Client: What is this target, and where on it does the binder sit?
Target, a thioredoxin family protein from unclassified Flavobacterium, possibly one domain of it: MAWSLFKSADEPANNIASFWIPLTASVQLNELLSASKEGFVLVFKHSTRCGISKNALKYFEKELDEVAQNNCYYLDLLNYRPVSNDIAQQWEVEHQSPQLIVLKDGKVLFSASHEQIDAKVVNRLYQI
Starting binder, a nanobody: QVQLQESGGGLVQAGGSLRLSCAASGIIYNLVYMAWYRQTPGKQRERIAIIFTGDITKYVDSVKGRFTISRDDAKNTMYLQMNSLIPEDTAVYYCNLVALGSAGNRFFWGRGTQVTVSS

In silico complex, binder last:
Amino acid sequence: MAWSLFKSADEPANNIASFWIPLTASVQLNELLSASKEGFVLVFKHSTRCGISKNALKYFEKELDEVAQNNCYYLDLLNYRPVSNDIAQQWEVEHQSPQLIVLKDGKVLFSASHEQIDAKVVNRLYQI
Amino acid sequence: QVQLQESGGGLVQAGGSLRLSCAASGIIYNLVYMAWYRQTPGKQRERIAIIFTGDITKYVDSVKGRFTISRDDAKNTMYLQMNSLIPEDTAVYYCNLVALGSAGNRFFWGRGTQVTVSS
């Protein structure tokens, strides 16, 4: 009985889009900077406990073009606060929640928080 | 409200150079990027050069190596240095600025400046 309960484990409780790659360890931060030399890398910092944060995430997911979905990382602030602290220190980006950080060429291009998070701005980066 | 004013357009012989300027006025909050677009008659406006904070730049292939985008933050001005001009560069050139305000419009446009390259 307990074995079958593990096998029936559902999708993530917060019901986030499938294109998110979990960001769960600080060792990944240098990998993200390196990956940003090949294209844009998005980091979305989110707290599952906050209704405002949930709305920002859902709206962002709905409006983000498929071309922008290849390198999107999700940081669960409830479970991985130390990773968020390391982002603030290593990338010199003041912590906010919710927060979008966009990387390119090993650098932070920009960050946005709360109502400033706007998928249309990100989509424009991929348009010629 | 941010306002953009282009200058430096005009008539130039093929092989020549021009430097376009885009002066930004108003309070710019949380700048994402500035860009140059151009539009030829009967075609859609195209982005040809973009500059982010930290001086990260991108260019379309047709201008790469000939055009250079730059910024002077002290003057709140962006530039486009255009070298080795060809008749196909003839267009209206527009300045674009994208900034994350607390509300309202995030995309700002200049009125455009004509560049004409004669053969």

Consultant: Thioredoxin-like proteins typically share a compact fold of strands flanked by helices. Here the nanobody covers a greasy patch with a charged rim. On the target, Leu109, Phe110 and Ala112 lie in strands, Val121, Arg124 and Leu125 in a helix, and Glu115, Gln116 and Asp118 in loops. All structures and outcomes here are computed; nothing has been measured. Numbers run sequentially along each chain, not by an antibody scheme.

Client: The first step puts leucine in place of Arg106, in the binder's CDR3. What happens?

Consultant: It scores far below the template, which stays as it is. Arg106 forms a salt bridge with the target's Asp118, and its side chain hydrogen-bonds to the backbone of Glu115. With leucine, the model finds no placement it trusts. A likely reason is that leucine has no charge to offer Asp118.

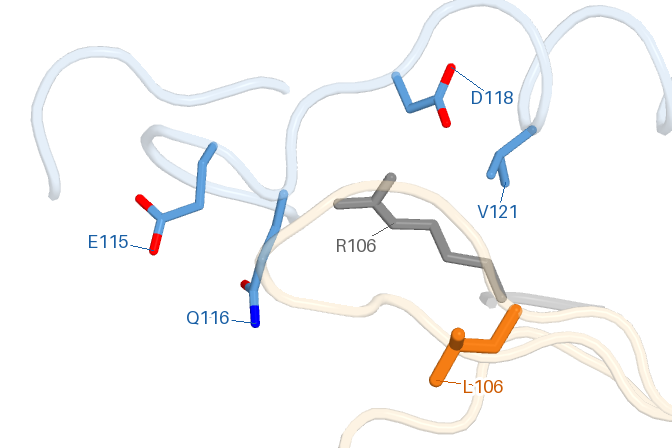
Leucine (orange) in place of the binder's Arg106 (gray), with the target's Glu115, Gln116, Asp118 and Val121 in blue. These views use one predicted model apiece and draw its polar contacts as dashes; the text counts only contacts that most of the models share.

Client: And glutamate in place of Arg106?

Consultant: This variant is inferior by the score, though not by as much as leucine, and the template is kept. The arginine's contacts with Glu115 and Asp118 are again not reliably replaced. Glutamate probably suffers because it brings a negative charge towards acidic residues. Why it falls less far than leucine, the contacts do not say.

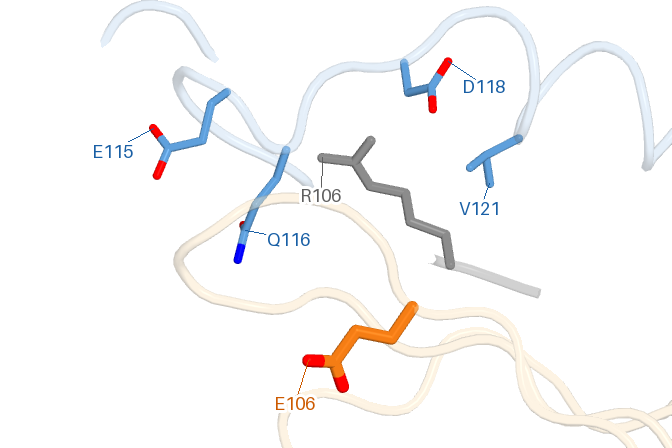
Glutamate in place of the binder's Arg106, near the target's Glu115, Gln116, Asp118 and Val121.

Client: Next door in CDR3, what about aspartate in place of Phe107?

Consultant: It is predicted to bind more tightly, so Asp107 joins the template. Phe107 packs against the target's Val121 and Arg124; Asp107 gives up that packing for a salt bridge with Arg124. The opposite charges plausibly make the better match.

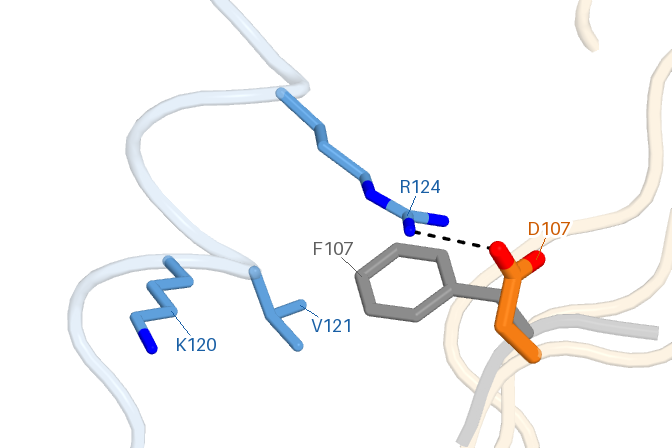
Aspartate in place of the binder's Phe107, with the target's Lys120, Val121 and Arg124.

Client: Now two mutations together: lysine in place of Asn30 in CDR1, and isoleucine in place of Leu100 in CDR3.

Consultant: The pair scores far below the template and is dropped. Asn30 hydrogen-bonds to the target's Gln116. Leu100 packs on Phe110, Ala112, Gln116 and Val121, and its backbone hydrogen-bonds to Gln116. None of this survives in a trustworthy pose. The contacts cannot show which mutation does the harm.

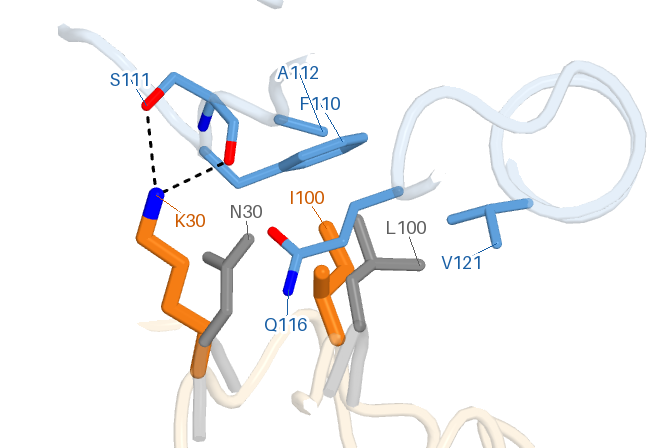
Isoleucine in place of the binder's Leu100 and lysine in place of Asn30, with the target's Phe110, Ser111, Ala112, Gln116 and Val121.

Client: What does proline do in place of Tyr33, in CDR1?

Consultant: By the score it is far inferior, and Tyr33 stays. The tyrosine packs on the target's Leu125, while the proline variant has no dependable predicted pose. Proline lacks the large aromatic ring, which may be what the site misses.

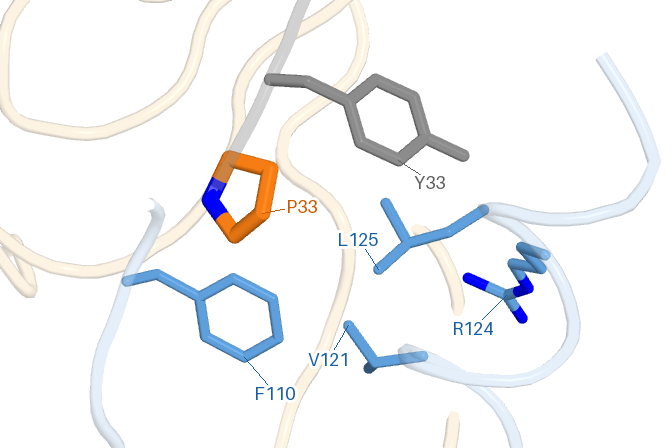
Proline in place of the binder's Tyr33, near the target's Phe110, Val121, Arg124 and Leu125.

Client: In CDR2, suppose histidine goes in place of Phe52.

Consultant: It is predicted to bind far more weakly, and the template is unchanged. Phe52 packs between the target's Leu109 and Leu125, and with histidine the model no longer places the binder with confidence. Histidine is also a ring, but a more polar one, probably a poor companion for two leucines.

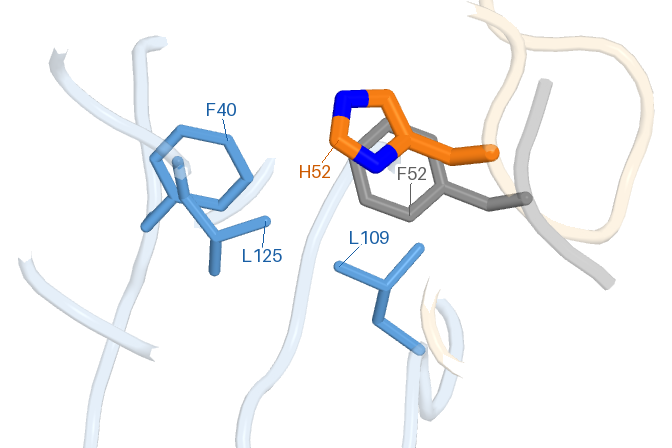
Histidine in place of the binder's Phe52, with the target's Phe40, Leu109 and Leu125.

Client: Another pair: isoleucine in place of Val32 in CDR1, and glycine in place of Lys58 in CDR2.

Consultant: Together they score far below the template, so neither is kept. Val32 packs on the target's Phe110 and Val121; Lys58 makes only slight contact with Phe40 and Leu125. The pose becomes unreliable, and the contacts do not settle whether isoleucine's extra bulk or the missing lysine side chain matters more.

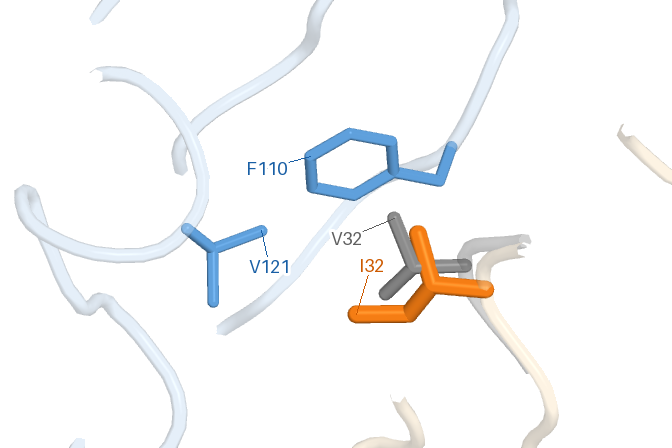
Isoleucine in place of the binder's Val32, against the target's Phe110 and Val121.

Client: And glycine in place of Leu100 with serine in place of Asp107, both in CDR3?

Consultant: That double mutant is far inferior by the score and is set aside. It removes Leu100's greasy side chain, which packs on Phe110, Ala112, Gln116 and Val121, and Asp107's charge, which pairs with Arg124. Either loss could plausibly hurt, but they are tested only together here.

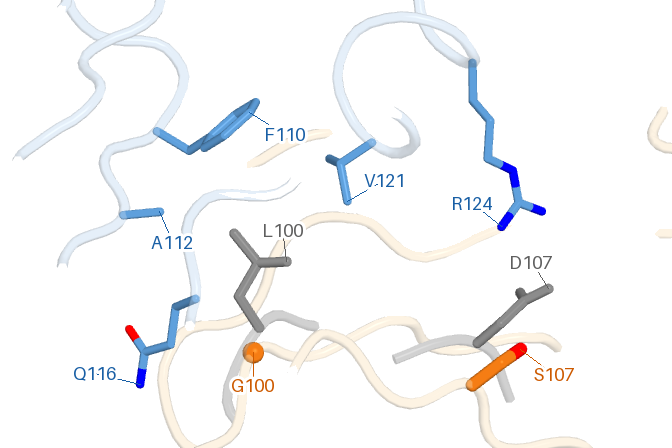
Glycine in place of the binder's Leu100 and serine in place of Asp107, with the target's Phe110, Ala112, Gln116, Val121 and Arg124.

Client: What about serine in place of Thr53, in CDR2?

Consultant: It scores level with the template, which keeps its threonine. Thr53's side chain hydrogen-bonds to the backbone of the target's Leu109; Ser53 shows only light contact with Val108 and Leu109. That hydrogen bond therefore seems to count for little in the prediction.

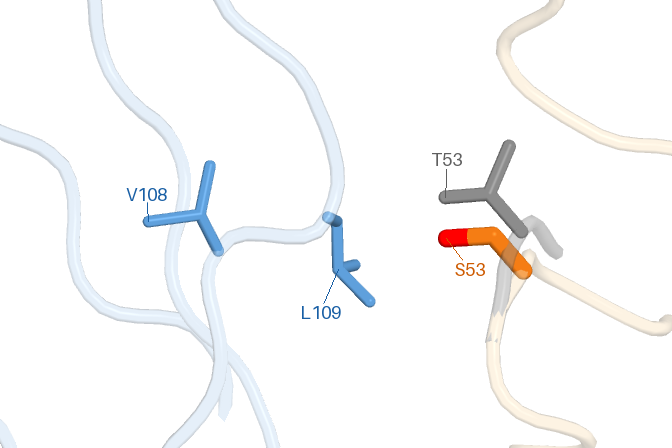
Serine in place of the binder's Thr53, beside the target's Val108 and Leu109.

Client: Back at position 52, how does leucine fare in place of Phe52?

Consultant: It is superior by the score, and Leu52 enters the template. The side chain still packs on the target's Leu109, but exchanges Leu125 for Phe40. Elsewhere, Tyr33 now packs on Arg124, Ile56 on Lys104 and Arg106 on Gln116, while Leu100 loses its packing on Gln116. Leucine stays nonpolar, as histidine does not, and its smaller size may suit this pocket.

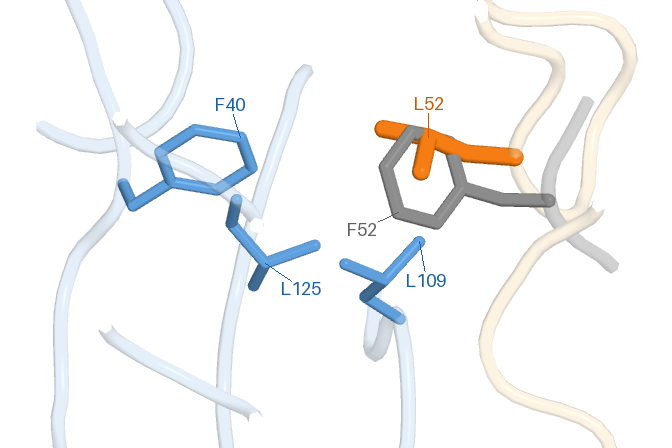
Leucine in place of the binder's Phe52, with the target's Phe40, Leu109 and Leu125.

Client: Then asparagine in place of Asp107?

Consultant: It falls far below the template, so Asp107 remains. Asn107 still packs on the target's Arg124, but the salt bridge is gone. Leu100 regains packing on Gln116, which does not make up for it. Asparagine is close to aspartate in size but uncharged, so charge is the likely difference.

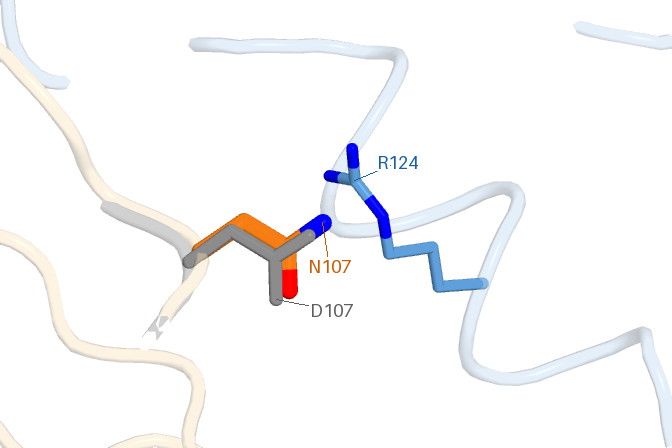
Asparagine in place of the binder's Asp107, facing the target's Arg124.

Client: A further pair: phenylalanine in place of Gly54 in CDR2, and proline in place of Asn105 in CDR3.

Consultant: The pair is predicted to bind far more tightly, and both mutations join the template. Gly54 only grazes the target's Lys107, whereas Phe54 packs on it. Asn105 has no steady contact; Pro105 packs on Gln116, Asp118 and Val121. Lys58 also gains a hydrogen bond to the backbone of Leu125, and Leu100 packs on Ala112 and Gln116. In exchange, Asn30's hydrogen bond to the backbone of Ser111, Val98's packing on Val121 and Leu100's backbone hydrogen bond to Gln116 disappear. Added nonpolar surface at both positions may explain the gain, but their shares cannot be separated.

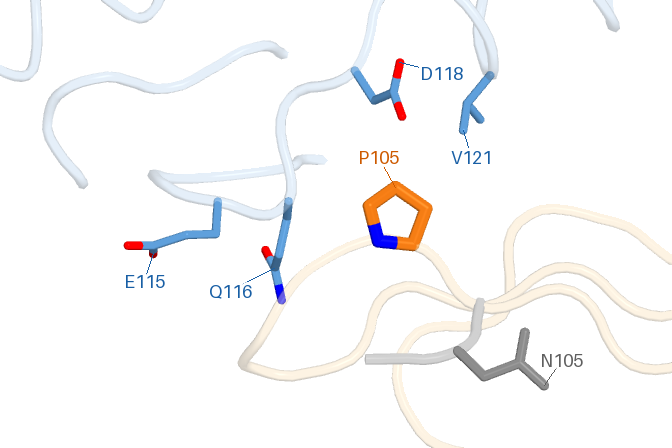
Proline in place of the binder's Asn105, the old binder laid onto the new pose, with the target's Glu115, Gln116, Asp118 and Val121.

Client: Next, leucine in place of Val98 and threonine in place of Gly101, both in CDR3.

Consultant: This combination scores above the template, and both are carried forward. Val98 merely brushes the target's Arg124; Leu98 packs on Arg124 and Val121. Position 101 touches Gln116 lightly before and after. Asn30 regains its hydrogen bond to the backbone of Ser111, and Tyr33 trades packing on Arg124 for a hydrogen bond to it. Less favorably, the binder's Arg47 comes close to the like-charged Arg124. Leucine's longer side chain may account for the new packing, though threonine's part is untested alone.

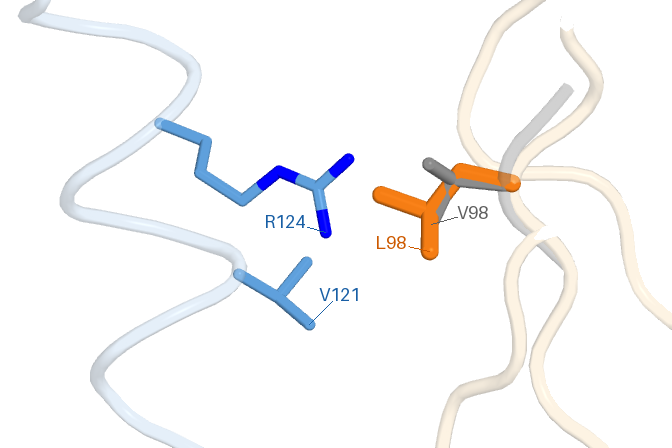
Leucine in place of the binder's Val98, with the target's Val121 and Arg124.

Client: What if arginine goes in place of Val32?

Consultant: It is predicted to bind far more weakly, and Val32 stays. The valine packs on the target's Phe110 and Val121; the arginine variant gives no pose worth trusting. A long, charged side chain is probably ill-suited to that greasy surface.

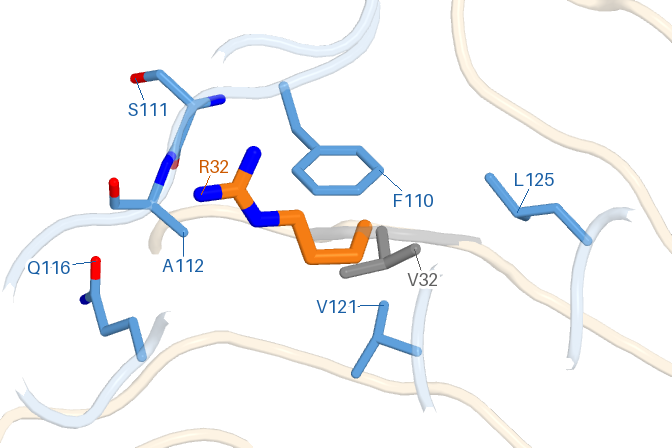
Arginine in place of the binder's Val32, the variant laid onto the earlier design's pose, with the target's Phe110, Ser111, Ala112, Gln116, Val121 and Leu125.

Client: And tyrosine in place of Phe54, together with glutamine in place of Ala103 in CDR3?

Consultant: The score is essentially unchanged, so the template stands. Tyr54 packs on the target's Lys107 just as Phe54 does, and position 103 still touches Glu115 only lightly. Leu52 gains packing on Leu109, without visible benefit. Both versions keep an aromatic ring at position 54, which may be why they tie.

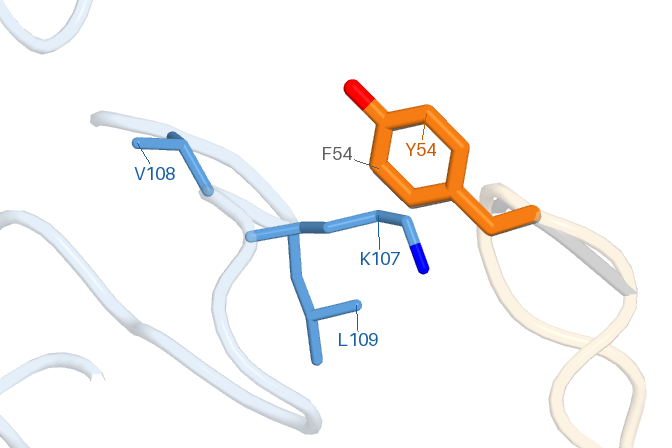
Tyrosine in place of the binder's Phe54, with the target's Lys107, Val108 and Leu109.

Client: Which design is best overall, then?

Consultant: The template carrying Leu52, Phe54, Leu98, Thr101, Pro105 and Asp107. It scores far above the starting design, with a confidently predicted interface.
Final design: QVQLQESGGGLVQAGGSLRLSCAASGIIYNLVYMAWYRQTPGKQRERIAIILTFDITKYVDSVKGRFTISRDDAKNTMYLQMNSLIPEDTAVYYCNLLALTSAGPRDFWGRGTQVTVSS

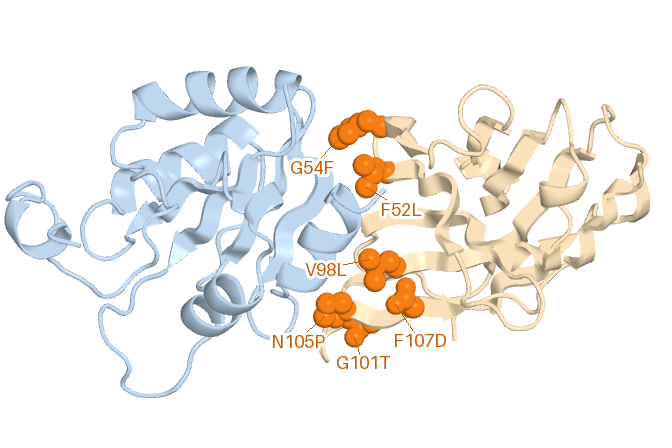
The whole final complex, target pale blue and binder pale orange, with the side chains that differ from the start as orange spheres.

Client: So what does this target want from a binder?

Consultant: The predictions favor a greasy center with well-placed charge at its edge. Position 107 wants an acid for the target's Arg124: aspartate outscores both phenylalanine and asparagine. Position 52 favors leucine over phenylalanine, and histidine does badly. Val32 belongs against Phe110 and Val121, where arginine fails; isoleucine is unresolved, having been tried only alongside the loss of Lys58. Tyr33 is worth keeping, at least over proline.

Leu100 also looks worth keeping, though its replacements are tested only in pairs. An aromatic at 54, over Lys107, and proline at 105 are favored as a pair, as are leucine at 98 and threonine at 101. Position 53 tolerates serine.

Arg106 outperforms leucine and glutamate in the starting design, but it is not among the final design's listed contacts, so its later importance is uncertain. Above all, the predictions advise against putting charge or extra polarity into the greasy center, or removing the negative charge that faces Arg124.